# Side-chain swaps in a minibinder against a gammaproteobacterial regulatory protein

Our target is a regulatory protein from Gammaproteobacteria, possibly a single domain of it.

Target sequence: MTLSNLLDLVGVPKVASLCGISQRAVYKWRKSNSLPRTEYTDETNYSVVLSEALNGEYSADFIKEIGKPIKN

Starting minibinder: SMLKRIVLRRLANRFIRFFEQQGQANAAQAIESMAQILLEPDDNDDDLDEIAEEVLKDNGVSPATADTARRAFQIMKSTAKQL

In silico complex, binder last:
């Protein structure tokens, strides 16, 4: 399970609406396969919103982990 | 701007109606998403064509319909740019 696939399960317009962000931002998340840095500073709770959109099938902690940016 | 929103909404609705009348609901939905994207406040327009391709793919727009939908997007993008 990747973040990109999870975003596709919810649907880009729905992710944008539920998270209160632009669809362009959601497409950028899909392309990078990562959540924004604010999620990891706990300034935002997108992983909670996405977990609820999927009826808890994936926990917020799981979503946060798969959304972690990969850096060298 | 309010003018950009009004003009683009009217244009998008004409394309949406066209695709719906052709029985191409997937393309109509793609046009709706493209219109919303063009109206988003954004300080970088570099990837609009790439995003439009992703919108077509996400909505399952057939190859036969996709060229027409791309042309509609270019008209909408050009109109938004002028406003």
């Amino acid at each position: 399970m990747t973040l990109s696939n999870l975003l596709d399960l919810v649907g880009v317009p729905k992710v944008a609406s539920l998270c209160g962000i632009s669809q362009r931002a959601v497409y950028k998340w899909r392309k990078s396969n990562s959540l924004p840095r604010t999620e990891y500073t706990d300034e935002t709770n997108y992983s909670v919103v996405l977990s609820e959109a999927l009826n808890g099938e994936y926990s917020a902690d799981f979503i946060k982990e798969i959304g972690k940016p990969i850096k060298n | 701007s309010m003018l950009k929103r009004i003009v683009l909404r009217r244009l998008a609705n004409r394309f949406i109606r066209f695709f719906e009348q052709q029985g191409q609901a997937n393309a109509a939905q793609a046009i709706e998403s493209m219109a919303q994207i063009l109206l988003e406040p954004d300080d970088n327009d570099d990837d609009l064509d790439e995003i439009a391709e992703e919108v077509l793919k996400d909505n399952g727009v057939s190859p036969a319909t996709a060229d027409t939908a791309r042309r509609a997007f270019q008209i909408m993008k050009s109109t938004a740019k002028q406003l």

Nothing here is measured: every structure and every effect on binding is a model's prediction.

## Trial 1: A25T

The predicted verdict on A25T is essentially unchanged binding. This position in the binder's second helix makes no steady contact with the target as either alanine or threonine, so the added hydroxyl has no evident partner there. The starting design remains our best so far, which we'll call the incumbent.

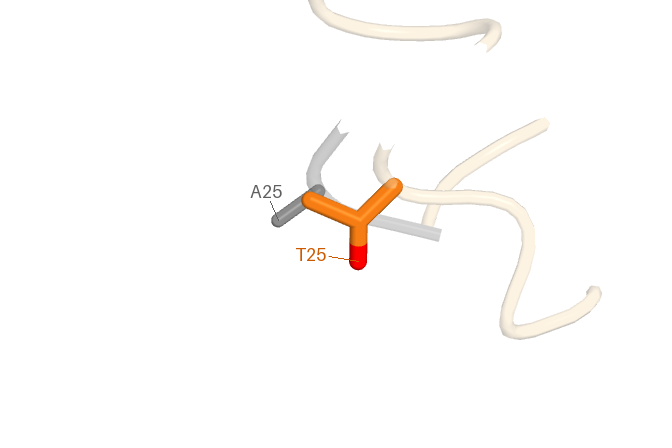
The binder's A25T swap, with no target residue close enough to draw; in close-ups the old side chain is gray, the new one orange and target residues blue. The close-ups each come from a single predicted structure, whose polar contacts are dashed; the text follows the consensus of the predictions, so the two can differ.

## Trial 2: E54N and R71A

The E54N/R71A variant looks like a better binder than the incumbent in the prediction. In the binder's third helix, E54 lies against target Y27 and forms a salt bridge with target R30. Asparagine gives up the bridge but rests against both residues. Position 71, in the fourth helix, touches the target neither before nor after.

The binder's acidic loop also changes partners: D43 pairs with target K28, D46 replaces D45 on target R24, and E40 settles against R24 as binder I51 leaves it. That rearrangement may help, but we cannot divide the credit between the swaps. Both go forward.

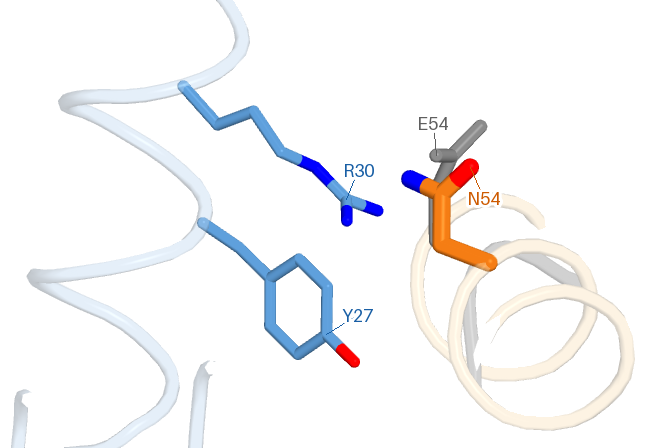
The binder's E54N swap with target Y27 and R30.

## Trial 3: N54P

Introduced into the binder, N54P gives a predicted affinity that is severely compromised. The asparagine sits against target Y27 and R30; with proline, the complex can no longer be modelled reliably. Proline lacks the backbone NH that a helix needs for hydrogen bonding, so it probably distorts this stretch of the third helix. We keep N54.

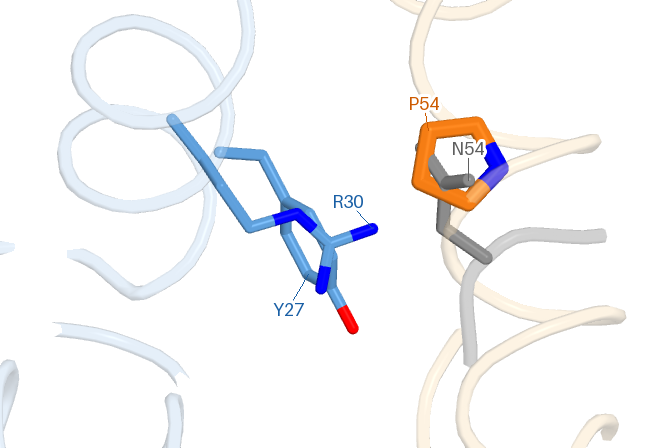
The binder's N54P swap with target Y27 and R30.

## Trial 4: E40I and L48K

When E40I and L48K are introduced, the modelled complex is far weaker, and its geometry becomes uncertain. Look at what the binder's loop residue E40 does in the incumbent. It nestles against target S22, Q23 and R24, hydrogen-bonds to the backbone of Q23 and R24, and forms a salt bridge with R24. An isoleucine side chain can make none of those polar interactions.

Binder L48, in the third helix, only grazes R24, but lysine would bring a like charge near it. Either swap could hurt, and neither is kept.

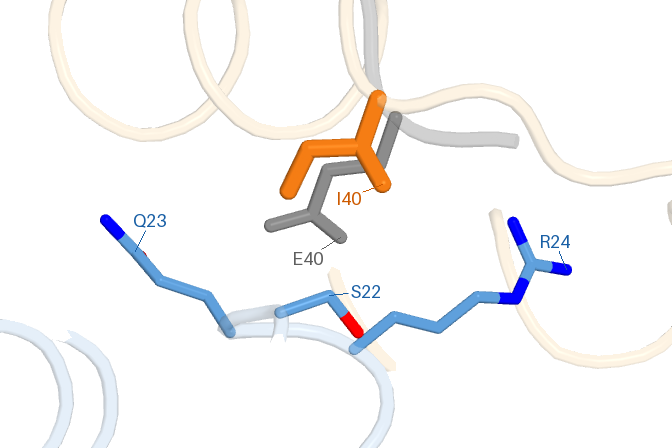
The binder's E40I swap with target S22, Q23 and R24.

## Trial 5: Q21R and D47E

The computed verdict on Q21R with D47E is roughly unchanged binding. Position 21, in the binder's first helix, stays out of contact. In the loop, the longer E47 reaches target K31 for a salt bridge that D47 does not make, and binder D42 comes to rest on target R24.

Meanwhile, binder D43 loses target K28, and D46 loses R24 and K28. The gains and losses seem to cancel, and the incumbent stays.

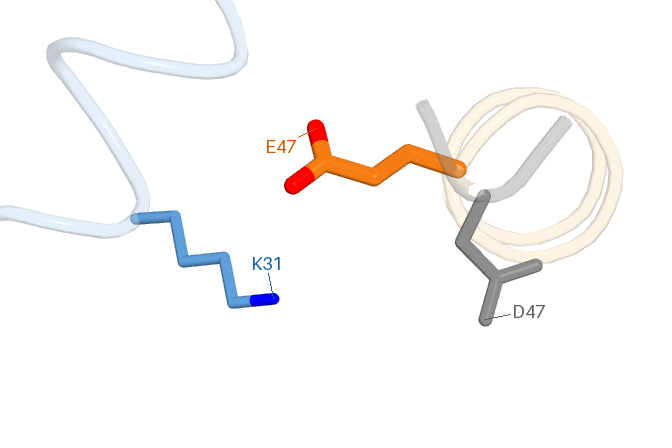
The binder's D47E swap with target K31.

## Trial 6: D46E and L48F

The D46E/L48F variant is predicted to be a worse binder than the incumbent. Binder D46 pairs with target R24 and K28, whereas glutamate, despite its identical charge, holds neither. Phenylalanine at 48 loses leucine's faint contact with R24. Elsewhere, binder D43 releases K28 and E40 sits less closely against target Q23.

The loop may need its charges precisely placed, though the bulky ring could also be responsible. We drop both swaps.

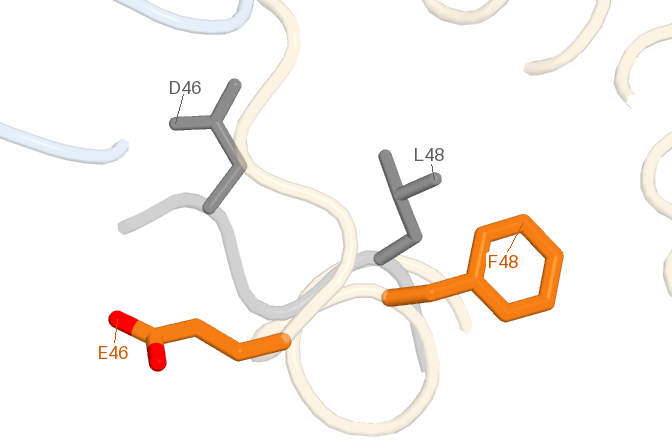
The binder's D46E and L48F swaps, with the old binder laid onto the new pose and no target residue near enough to draw.

## Trial 7: E50K and D58E

Together, E50K and D58E give a computed affinity that is badly compromised, with no dependable placement of the binder. Both sit in its third helix. E50 forms a salt bridge with target K31, so lysine would turn attraction into repulsion.

D58 hydrogen-bonds to target Y27 and pairs with target R30, while lying close to the target's negatively charged D8. A longer acid might upset that balance. The charge reversal is the more obvious suspect, but it is not tested alone. The incumbent stands.

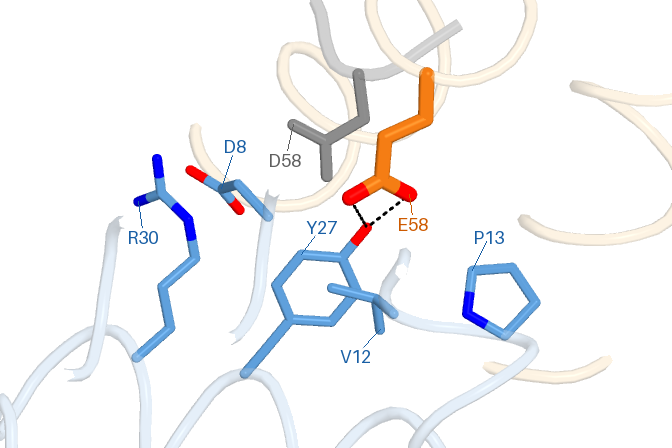
The binder's D58E swap with target D8, V12, P13, Y27 and R30.

## Trial 8: E40Q

When E40Q is introduced, the predicted complex is much weaker, and the model finds no convincing way to seat the binder. This time the swap comes alone. Glutamine has nearly glutamate's shape, but it is neutral and replaces an accepting oxygen with a donating NH2. We can infer that the carboxylate suits the backbone NH groups of target Q23 and R24, and the positive R24 side chain, much better. E40 stays.

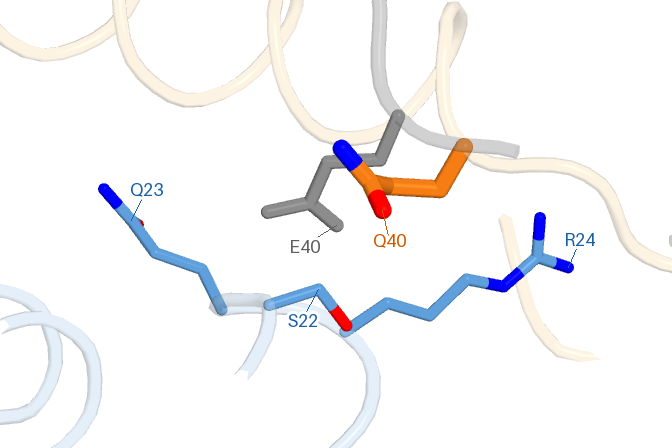
The binder's E40Q swap with target S22, Q23 and R24.

## Trial 9: D45L

The modelled verdict on D45L is reduced binding. In the incumbent, this binder loop residue forms a salt bridge with target K28; leucine finds no steady partner. Its neighbours suffer too, as D43 loses K28 and D46 loses target R24. Binder I51 regains R24, but I37 slips off target Y27. A greasy side chain seems to unsettle this charged loop, so we keep the aspartate.

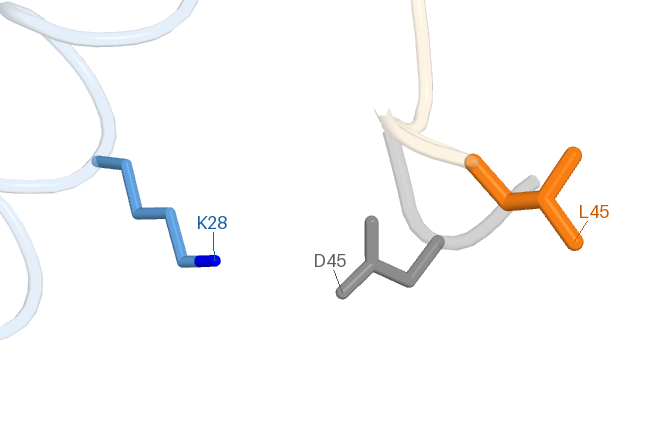
The binder's D45L swap with target K28.

## Trial 10: E40D and N54D

The E40D/N54D variant looks, by prediction, like a far worse binder than the incumbent, and its bound position is unresolved. Aspartate preserves the charge at binder position 40 but is one carbon shorter, so it may fall short of the target backbone at Q23 and R24. N54D also puts a charge back beside target Y27 and R30. We cannot separate the effects, and neither swap survives.

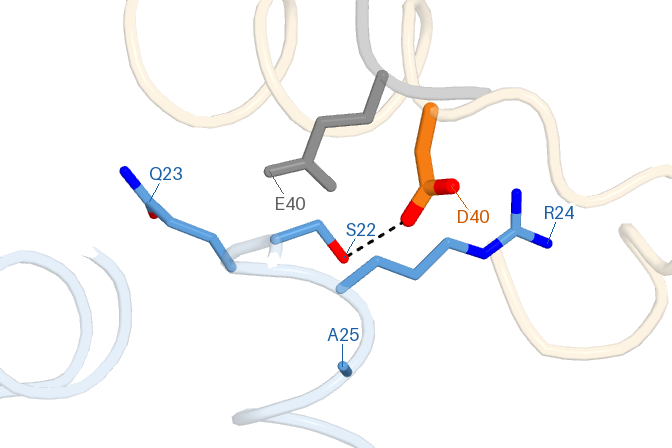
The binder's E40D swap with the target's S22, Q23, R24 and A25.

## Trial 11: D46N and D58S

Introduced together, D46N and D58S give a predicted affinity that is compromised. Serine at 58 replaces the like-charge encounter with target D8 by a hydrogen bond, and lies against target Y27 and R30. But it surrenders aspartate's hydrogen bond to Y27 and salt bridge with R30.

Neutral N46, meanwhile, lets go of target R24 and K28. Binder D45 and I51 pick up R24, while the binder's D43, E40 and N54 each lose contact somewhere. The lost charge pairs plausibly outweigh any relief near D8. The incumbent remains.

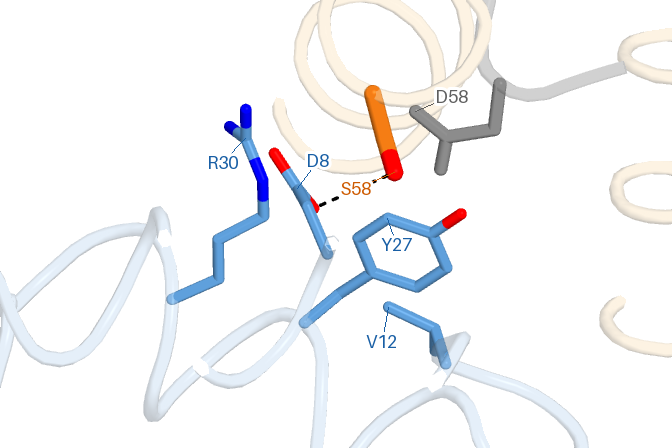
The binder's D58S swap with target D8, V12, Y27 and R30.

## Trial 12: E50Q

With E50Q in place, the computed complex is weaker. Binder E50 forms a salt bridge with target K31, and the similarly sized glutamine makes no lasting contact. Nothing else at the interface visibly changes, which points to the negative charge as the useful feature here. We retain E50.

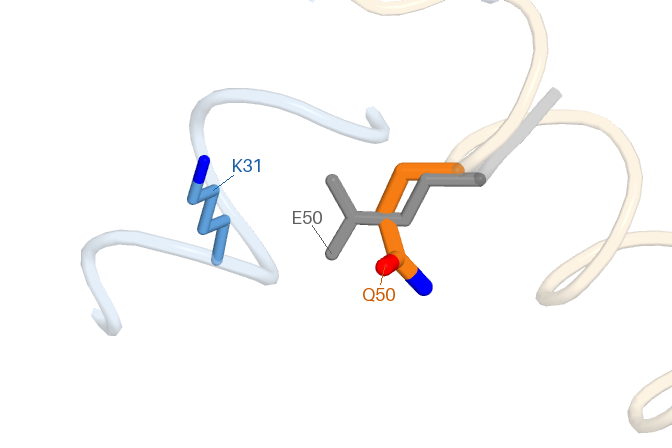
The binder's E50Q swap with target K31.

## Trial 13: S33Q

The predicted verdict on S33Q is greatly improved binding. Serine, in the binder's second helix, has no steady contact with the target. Glutamine reaches across, leans on target P13 and hydrogen-bonds to target Q23 and Y27.

Its length and its amide, which can both donate and accept hydrogen bonds, appear well matched to this partly polar surface, and no existing contact is sacrificed. This design becomes the incumbent.

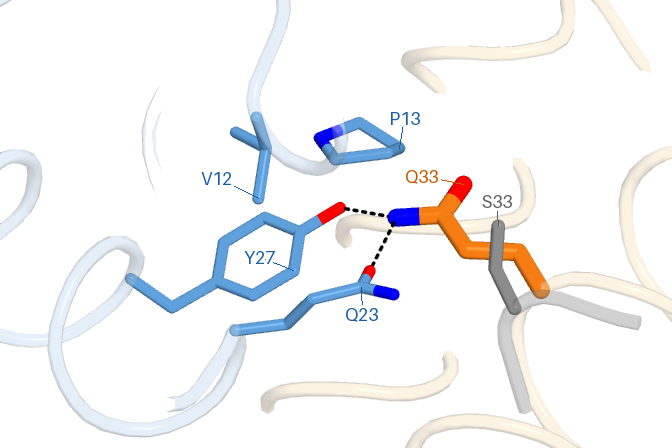
The binder's S33Q swap with target V12, P13, Q23 and Y27.

## Trial 14: Q21R, D49P, N54S and A71R

The variant with Q21R, D49P, N54S and A71R is predicted to bind neither better nor worse than the incumbent. Serine at 54 keeps the contact with target Y27 and adds a hydrogen bond to target R30, while binder L48 settles against target R24. Binder positions 21, 49 and 71 stay out of contact.

Proline is apparently tolerated at 49, perhaps because it lies near the start of the third helix, where a backbone NH matters less. None of these swaps is adopted.

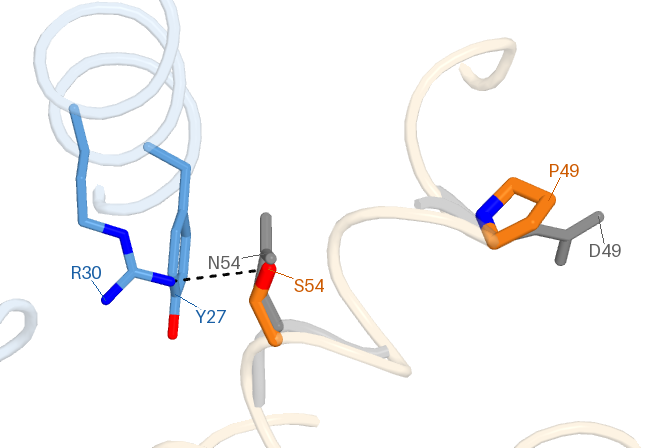
The binder's N54S and D49P swaps with target Y27 and R30.

## Trial 15: Q33L, L38F, E50F and D58T

In combination, Q33L, L38F, E50F and D58T give an expected affinity that is heavily compromised, and no trustworthy complex emerges. Leucine cannot make Q33's hydrogen bonds to target Q23 and Y27. F50 and T58 remove the charges that pair with target K31 and R30, and F38 adds bulk where the binder's second helix just brushes target R24. With so much polar complementarity removed at once, we cannot single out a cause. The incumbent holds.

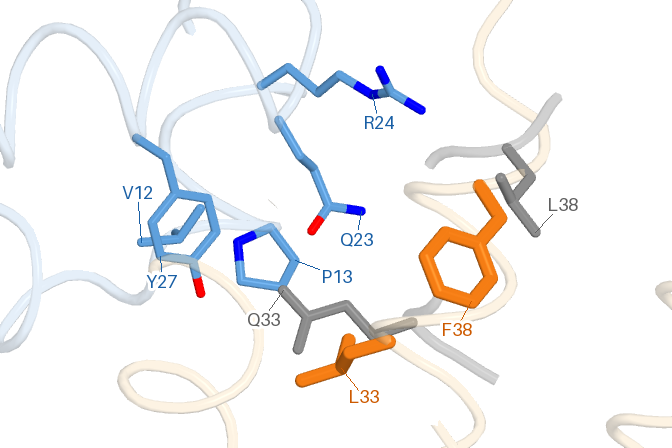
The binder's Q33L and L38F swaps with target V12, P13, Q23, R24 and Y27.

## Trial 16: Q21R, A35R, A69G and F73H

When Q21R, A35R, A69G and F73H are introduced, the modelled complex is tighter. Yet none of these binder positions, in the first, second and fourth helices, steadily touches the target before or after. The contacts do not explain the gain. An indirect effect on the binder's fold is conceivable, but no individual swap can claim it. All four enter the incumbent.

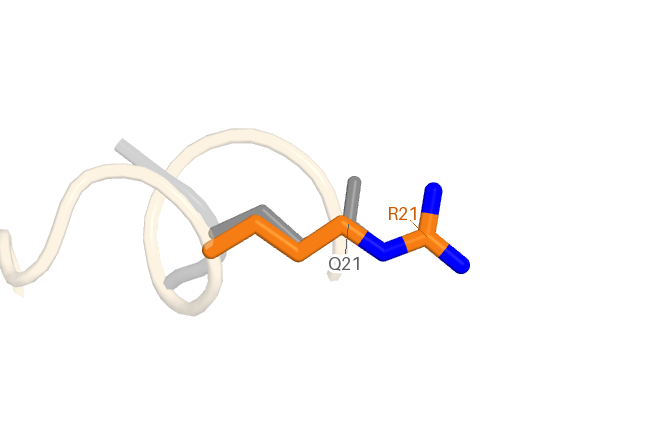
The binder's Q21R swap, with no target residue close enough to draw.

## Trial 17: E40S and D46S

The computed verdict on E40S with D46S is reduced binding. S40 merely skims target S22 and R24, without glutamate's hydrogen bonds or salt bridge. S46 abandons target R24 and K28, and binder I37 loses its backbone hydrogen bond to R24.

Notice that a bound arrangement survives here, unlike with E40Q in an earlier incumbent. Other binder loop residues may partly compensate: D42 touches R24 and pairs with K28, and N44's backbone hydrogen-bonds to R24. We keep both acids.

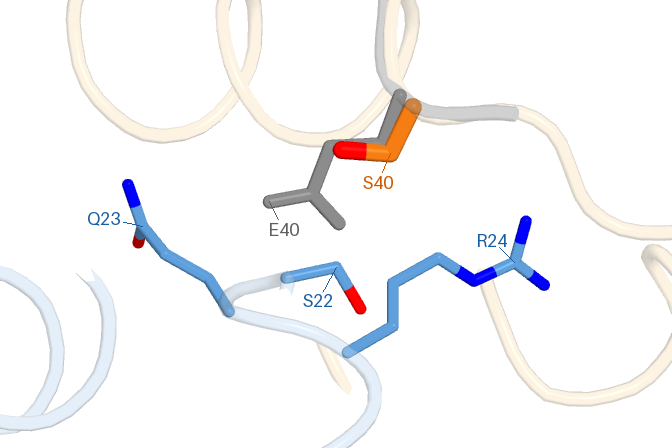
The binder's E40S swap with target S22, Q23 and R24.

## Trial 18: Q33W, I37Y, E40R and N54M

The variant with Q33W, I37Y, E40R and N54M is predicted to bind far worse than the incumbent, and cannot be placed with confidence. Arginine at 40 would face target R24 with a like charge. Tryptophan removes Q33's hydrogen-bonding amide, tyrosine may crowd I37's place against target Q23 and R24, and methionine puts a longer, nonpolar chain beside target Y27. Any of these could contribute, and all are discarded.

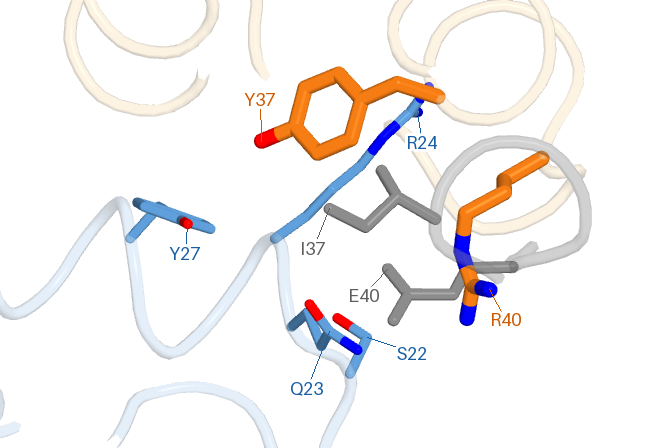
The binder's E40R and I37Y swaps with target S22, Q23, R24 and Y27.

## The resulting design

Our best design comes from trial 16 and carries Q21R, S33Q, A35R, E54N, A69G, R71A and F73H. It is predicted to bind far better than the starting design, with a confidently modelled interface.

Final sequence: SMLKRIVLRRLANRFIRFFERQGQANAAQAIEQMRQILLEPDDNDDDLDEIAENVLKDNGVSPATADTGRAAHQIMKSTAKQL

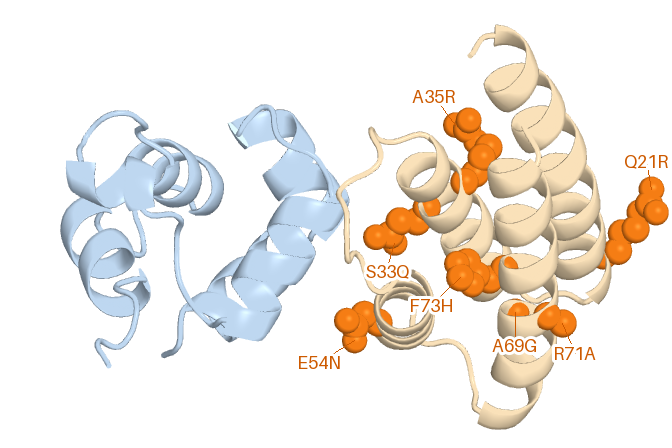
The whole final complex, with the target pale blue, the binder pale orange and side chains that differ from the start as orange spheres.

## What this target wants

The predictions favor a binder that meets the target's basic residues with well-placed acids. That means glutamate at binder position 40 for R24 and the neighbouring backbone, aspartates at 43 and 46 for K28 and R24, glutamate at 50 for K31, and aspartate at 58 for R30 and Y27. The single swaps support E40 and E50 most directly, and also favor leaving D45 in the loop.

They also favor glutamine at binder position 33, reaching target P13, Q23 and Y27, with binder Q36 bonding to Q23 as well. The binder's aliphatic I37, I51 and V55 cover the target's Q23, R24 and Y27 patch, though none is varied alone. At 54, a small polar residue such as asparagine or serine is compatible with Y27.

What the predictions advise against is neutralizing or reversing the interface acids, assuming aspartate and glutamate are interchangeable, replacing polar contacts with greasy bulk, and putting proline in the middle of a contacting helix.